Fitting a nanobody to an AlpA family regulator

A protein surface that mixes charged, polar and greasy groups poses an awkward chemical problem. Its arginines and glutamates are comfortable in water, so a binder that covers them must replace the water with suitable partners while also fitting the nonpolar side chains next door. The site in this study, on an AlpA family transcriptional regulator from Rhodanobacteraceae, was such a surface, and the binder was a nanobody. All structures and binding effects described here came from computation rather than experiment.

The target sequence: MQSAPARQPLQWLRLPDLITRRRRSRSATYRDIEDGLFPPPVRLGANSSVWPEFEVDAIDRARLAGASDDDIRALVAQQVQNRKAAA

The starting nanobody: QVQLQESGGGLVQAGGSLRLSCTASGRTIRYDDIGWFRQAPGKEREFVATVSIFFGDTDYADSVKGRFTISRDNAKNTVYLQMNSLKPEDTAVYYCAADPGDSDSPIPEYDYWGQGTQVTVSS

Modelled complex:
């Protein structure tokens, strides 16, 4: 296995970024989270919610490739699990 | 389609405390942002505080940070504004407002407003 170049820094998205990029309203985004179709935010401090850009990109790419809702739910569940392992 | 009713206003001496309530009816506010705004006589209405009902994230105007706390009770469909260390300049009519978040604009749009409750802080 070839070693990768230096890691890129994490980029965080806030909710207004998501609304703009995904063309989905705040209420639709919250419904997607409840339905397991979008990951919950990461909490930075007590009152700040953000999303890792690479997770959002992965969902967008899966949708582009024709992923079903069940495929997206599986991806989101894996994303949430991966966050726990990064500790 | 949501109706908002403020309560808890009144007369209080400087340094005192009040808790305002905003109770919503007509629909759940699960996905709404609820804000408190105030308007003093002869001045424009100004932002005070907001809470995201879904996640609980809050924001405050600089003039009230450290003195006011916004909170929610989802079981009662109610948002509170705890106002401590009140000053005469806090005298205003306080309104709660709801942003349902149903447009694809990232800019807040507070479309629904209560009638307001008077807060008077005497020196």
């Amino acid at each position: 296995m070839q070693s990768a170049p230096a890691r890129q820094p994490l980029q965080w998205l806030r909710l207004p970024d998501l609304i703009t990029r995904r063309r989905r309203s705040r209420s639709a985004t919250y419904r997607d989270i409840e339905d397991g179709l979008f990951p919950p935010p990461v909490r930075l401090g007590a009152n700040s919610s953000v999303w890792p850009e690479f997770e959002v990109d992965a969902i967008d790419r899966a949708r582009l490739a024709g992923a079903s809702d069940d495929d997206i739910r599986a991806l989101v569940a894996q994303q949430v699990q991966n966050r726990k392992a990064a500790a | 389609q949501v109706q908002l009713q403020e309560s808890g206003g009144g007369l209080v001496q400087a340094g005192g405390s009040l808790r305002l309530s905003c109770t919503a009816s007509g629909r759940t506010i699960r996905y709404d942002d609820i804000g408190w705004f105030r308007q003093a006589p002869g001045k424009e209405r100004e932002f005070v505080a907001t809470v995201s009902i879904f996640f609980g994230d809050t924001d405050y105007a600089d003039s009230v940070k450290g003195r006011f706390t916004i909170s929610r009770d989802n079981a009662k469909n109610t948002v509170y504004l705890q106002m401590n260390s009140l000053k005469p300049e806090d005298t205003a009519v306080y309104y709660c407002a709801a942003d349902p978040g149903d447009s694809d604009s990232p800019i807040p749009e507070y479309d629904y407003w209560g009638q307001g409750t008077q807060v008077t802080v005497s020196s």

Residues are numbered sequentially along each chain, not by an antibody scheme. In the starting model, the nanobody's first binding loop, CDR1, lay against the target helix running from Arg26 to Glu34. CDR2 reached from that helix to the target's Arg43 and Ser49, while CDR3 met its Pro16, Arg26 and Ser27. Each step was made on the best design so far, the baseline, and compared with it.

The first step put aspartate in place of Ser52 in CDR2 and tyrosine in place of Ile107 in CDR3, and the result was predicted to bind more tightly. Serine had only grazed the target's Tyr30, whereas aspartate rested against it and formed a hydrogen bond. Neither residue at 107 made steady contact, and the nanobody's Phe55 lost touch with the target's Trp51. The new bond was a plausible source of the gain, but the two changes were not tested separately. Both entered the baseline.

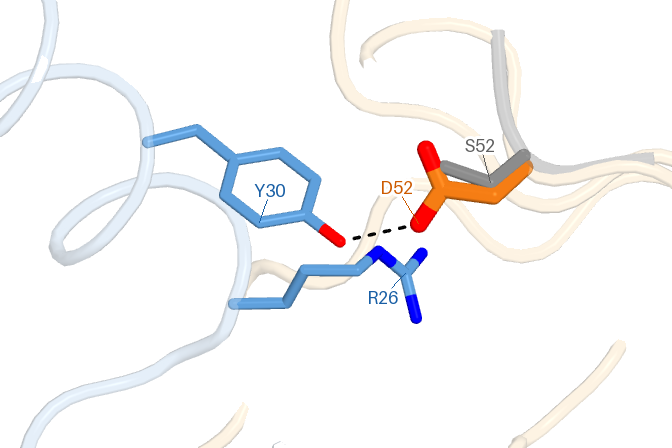
Aspartate in place of Ser52 near the target's Arg26 and Tyr30, with the old side chain gray, the new one orange and target residues blue. Dashes in these pictures mark polar contacts in a single prediction; the text follows the consensus of the predictions, so the two can differ.

Alanine in place of Asp33, in CDR1, was far inferior by the score. The aspartate had made only glancing contact with the target's Arg26, yet with alanine the nanobody could not be placed reliably. A lone methyl group may have been too short to support that arginine.

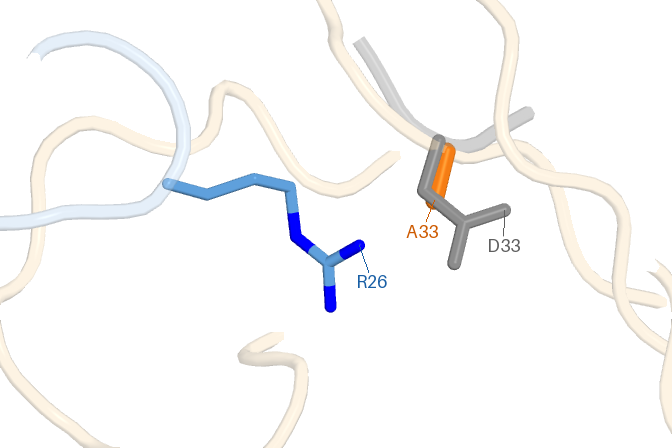
Alanine in place of Asp33, beside the target's Arg26.

With glutamine in place of neighbouring Asp32, the design was expected to be a weaker binder. Both side chains merely brushed the target's Arg26, and the nanobody even gained packing, from Arg30 to the target's Glu34 and from Phe55 to its Trp51. The contacts did not explain the decline, though losing a negative charge near an arginine might have contributed.

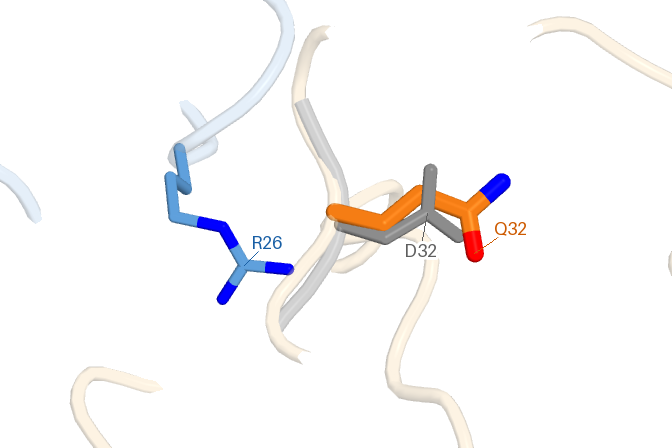
Glutamine in place of Asp32, beside the target's Arg26.

Phenylalanine in place of Tyr31 in CDR1, together with tyrosine in place of Ser105 in CDR3, gave a design predicted to bind far more weakly. Tyr31 had nestled against the target's Ser27, Tyr30, Arg31 and Glu34, hydrogen bonding to Glu34 and, through its backbone, to Arg26. Ser105 had hardly reached the target's Ile19. The variant had no dependable binding arrangement, and this step alone could not divide the blame.

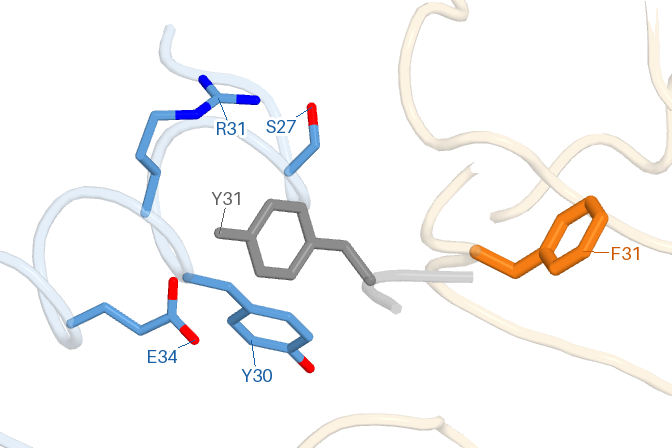
Phenylalanine in place of Tyr31, overlaid on the earlier pose, with the target's Ser27, Tyr30, Arg31 and Glu34.

Arginine in place of Pro106, in CDR3, was also far inferior by the score. Proline had sat against the target's Pro16, a compact meeting of two nonpolar rings, and with arginine the complex became uncertain. A long, charged side chain probably suited that spot poorly, and the loop may also have missed proline's stiffness.

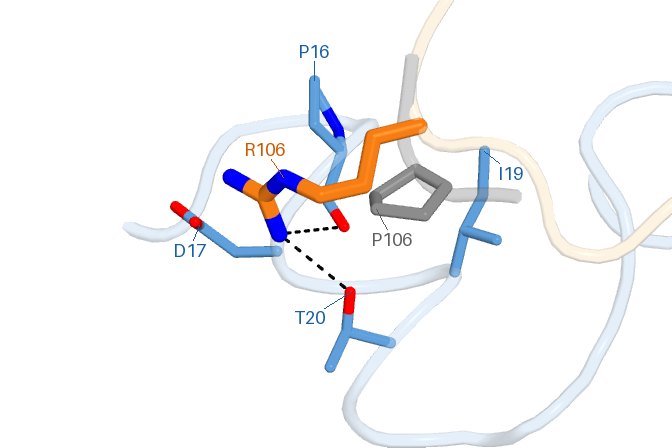
Arginine in place of Pro106, near the target's Pro16, Asp17, Ile19 and Thr20.

Putting aspartate in place of Phe55, in CDR2, was expected to make a much weaker binder. The ring had covered the target's Tyr30, Ile33 and Pro41 while its backbone bonded to Arg43. No convincing placement emerged with aspartate, presumably because a carboxylate pays heavily for leaving water to sit on a greasy patch.

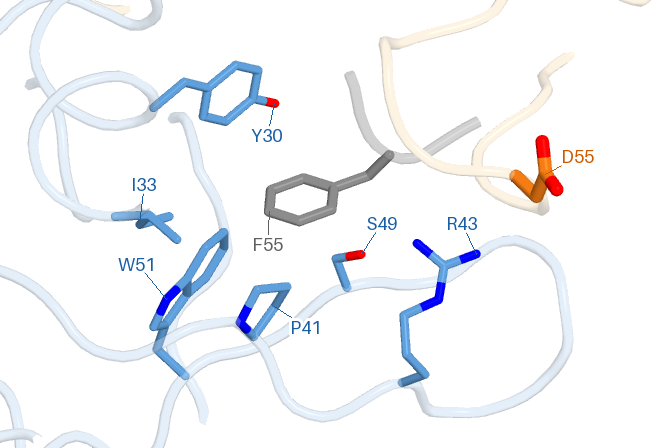
Aspartate in place of Phe55, overlaid on the earlier pose, with target residues including Tyr30, Ile33, Pro41 and Arg43.

The nanobody with proline in place of Asp57, further along CDR2, was predicted to bind much more weakly. Aspartate had formed a salt bridge with the target's Arg43, leaned on Asn47 and Ser48, and hydrogen bonded to both the side chain and backbone of Ser49. Proline has no charge or polar side chain and constrains the backbone, which likely explained why no reliable complex was found.

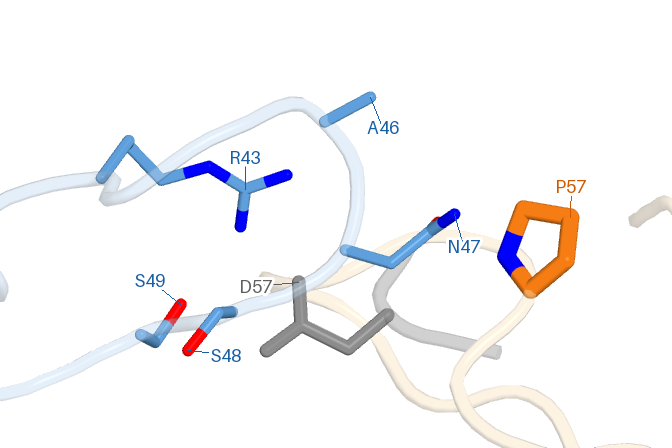
Proline in place of Asp57, overlaid on the earlier pose, with the target's Arg43 and Ala46 through Ser49.

Leucine in place of Gly101, in CDR3, was inferior by the score, and by a wide margin. Glycine's backbone had hydrogen bonded to the target's Ser25 and Ser27 and to the main chain of Arg26 and Ser27. With leucine, the nanobody's position was left in doubt. Such a close approach between backbones probably left no room for a bulky side chain.

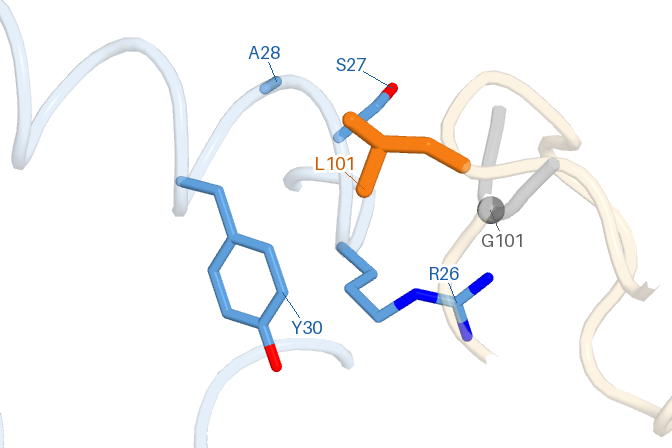
Leucine in place of Gly101, overlaid on the earlier pose, with the target's Arg26, Ser27, Ala28 and Tyr30.

Back in CDR2, glycine in place of Asp52 was expected to give a far weaker binder. It removed the side chain that had touched and hydrogen bonded to the target's Tyr30, and no trustworthy arrangement remained. That suggested the aspartate was useful, although glycine could also have made the loop too flexible.

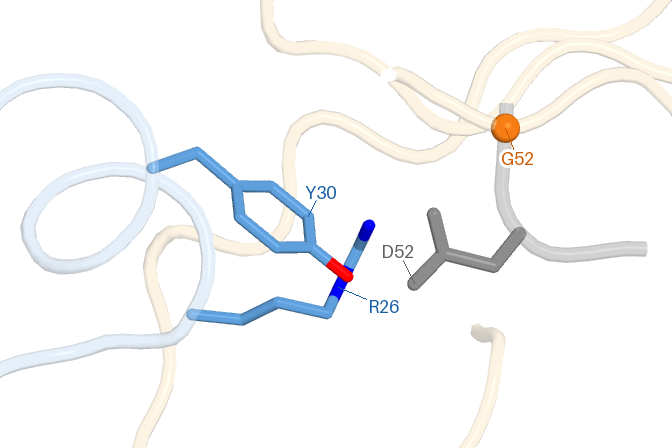
Glycine in place of Asp52, near the target's Arg26 and Tyr30.

With isoleucine in place of Tyr31, the nanobody was predicted to bind far more weakly. Tyrosine's broad contact with the target helix gave way to an uncertain complex. Isoleucine is greasy but has neither a flat ring nor a hydroxyl for the target's Glu34, so hydrophobicity alone seemed insufficient.

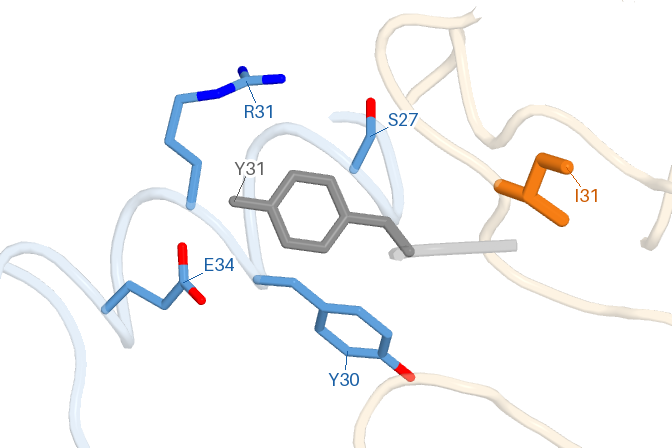
Isoleucine in place of Tyr31, overlaid on the earlier pose, with the target's Ser27, Tyr30, Arg31 and Glu34.

Asparagine in place of Tyr31 was likewise far inferior by the score, and this variant could not be positioned with confidence either. Asparagine can form hydrogen bonds, but it was probably too short to lie along the helix and reach the target's Glu34 as tyrosine had. The design from the first step remained the baseline.

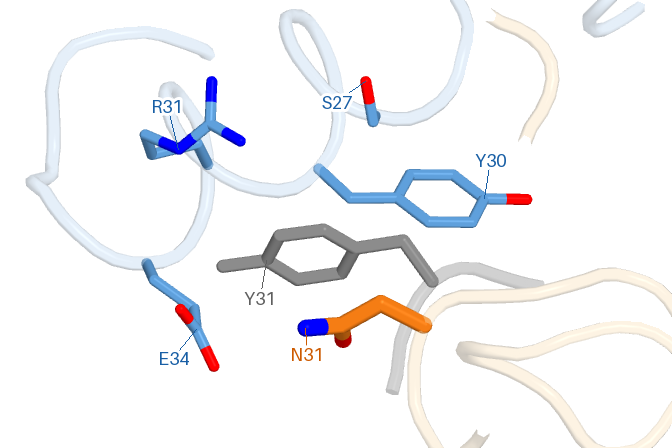
Asparagine in place of Tyr31, overlaid on the earlier pose, with the target's Ser27, Tyr30, Arg31 and Glu34.

Tryptophan in place of Phe55 was expected to make a much weaker binder. The larger ring system still lay on the target's Tyr30, Ile33 and Pro41, but the hydrogen bond from this position's backbone to the target's Arg43 disappeared. The extra bulk may have pushed the loop out of position without reaching any new partner.

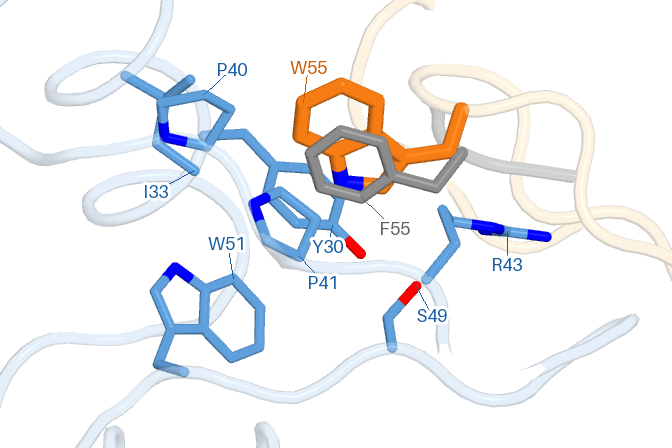
Tryptophan in place of Phe55, with target residues including Tyr30, Ile33, Pro41 and Arg43.

Methionine in place of Asp33 produced a design predicted to bind more tightly. Where aspartate had skimmed the target's Arg26, methionine settled against it. Arginine has a hydrocarbon stem and a flat head, either of which can accept a flexible nonpolar neighbour. Taken with the alanine result, this suggested that reach and packing mattered more here than charge. Met33 joined the baseline.

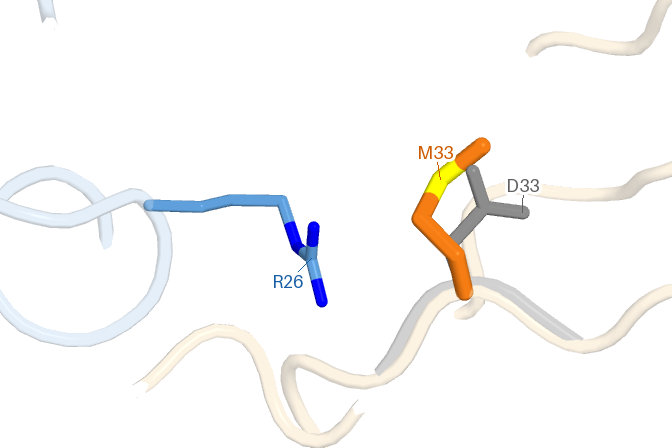
Methionine in place of Asp33, beside the target's Arg26.

Leucine in place of Phe55 was superior by the score and was carried forward. Leucine kept the contacts with the target's Tyr30 and Pro41 and the backbone bond to Arg43. It no longer reached the target's Ile33, but the nanobody's neighbouring Phe54 took up that contact, while its Thr58 lost a backbone hydrogen bond to the target's Asn47. Alongside the aspartate and tryptophan results, this pointed to a patch that favored a nonpolar side chain of moderate size.

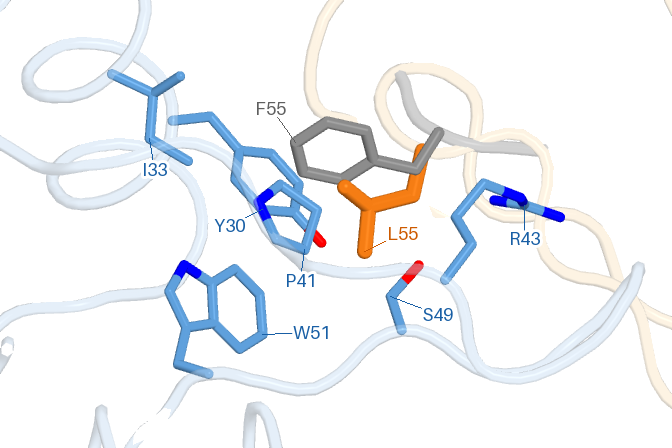
Leucine in place of Phe55, with target residues including Tyr30, Ile33, Pro41 and Arg43.

Phenylalanine in place of Tyr31, this time on its own, gave a nanobody predicted to bind far more weakly. Only a hydroxyl was removed, yet the residue went from lying along the target helix to making no lasting contact. The nanobody's Asp32 moved against the target's Arg26 and Ser27, while its Asp99 lost a salt bridge and a backbone bond to that arginine, and its Gly101 lost a backbone bond there too. The hydroxyl's bond to the target's Glu34 had apparently helped hold the wider interface in register.

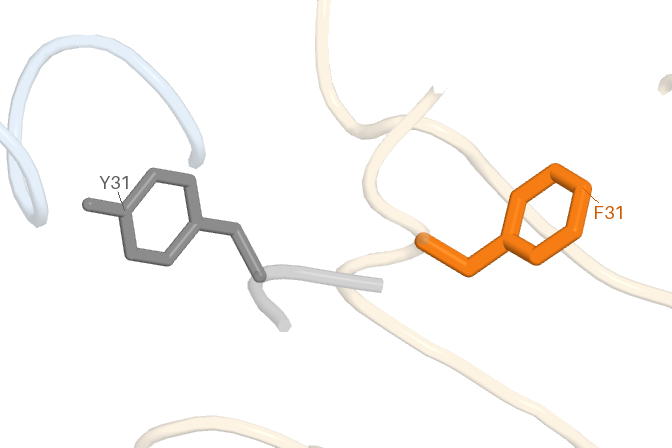
Phenylalanine in place of Tyr31, with the earlier nanobody overlaid on the new pose and no target residue close enough to draw.

With asparagine in place of Thr58, in CDR2, predicted binding was about the same. Each side chain only grazed the target's Asn47, so exchanging one small polar group for another at this edge probably altered little. The baseline kept its threonine.

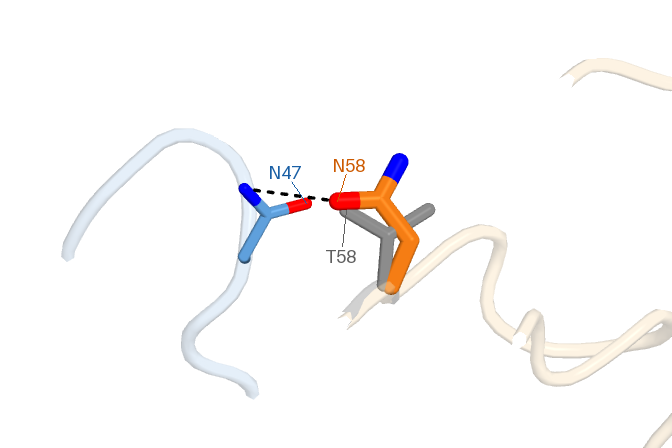
Asparagine in place of Thr58, beside the target's Asn47.

The best design overall carried Met33, Asp52, Leu55 and Tyr107. It was predicted to bind far more tightly than the starting nanobody, and its interface was modelled with confidence. In that model, Tyr107 joined Pro106 against the target's Pro16, although its own contribution was never isolated.

The final nanobody: QVQLQESGGGLVQAGGSLRLSCTASGRTIRYDMIGWFRQAPGKEREFVATVDIFLGDTDYADSVKGRFTISRDNAKNTVYLQMNSLKPEDTAVYYCAADPGDSDSPYPEYDYWGQGTQVTVSS

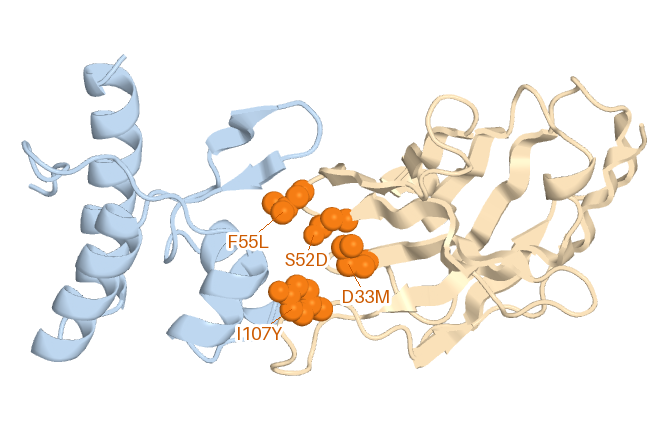
The whole final complex, with the target pale blue, the nanobody pale orange and the side chains that differ from the start as orange spheres.

For this target, the predictions favored a binder that gripped the helix from Arg26 to Glu34 with all three loops. In CDR1, that meant tyrosine at 31, with both ring and hydroxyl, aspartate rather than glutamine at 32, and a side chain such as methionine at 33, long enough to rest on the target's Arg26. In CDR2, they favored aspartate at 52 for the target's Tyr30, a medium nonpolar residue at 55 for its Tyr30 and Pro41, and aspartate at 57 for its Arg43 and Ser49. In CDR3, they favored glycine at 101, where the backbones met, and proline at 106 against the target's Pro16. The things to avoid were replacing Tyr31, trimming 33 or 52 to a tiny residue, putting charge at 55 or arginine at 106, adding bulk at 55 or 101, and placing proline at 57.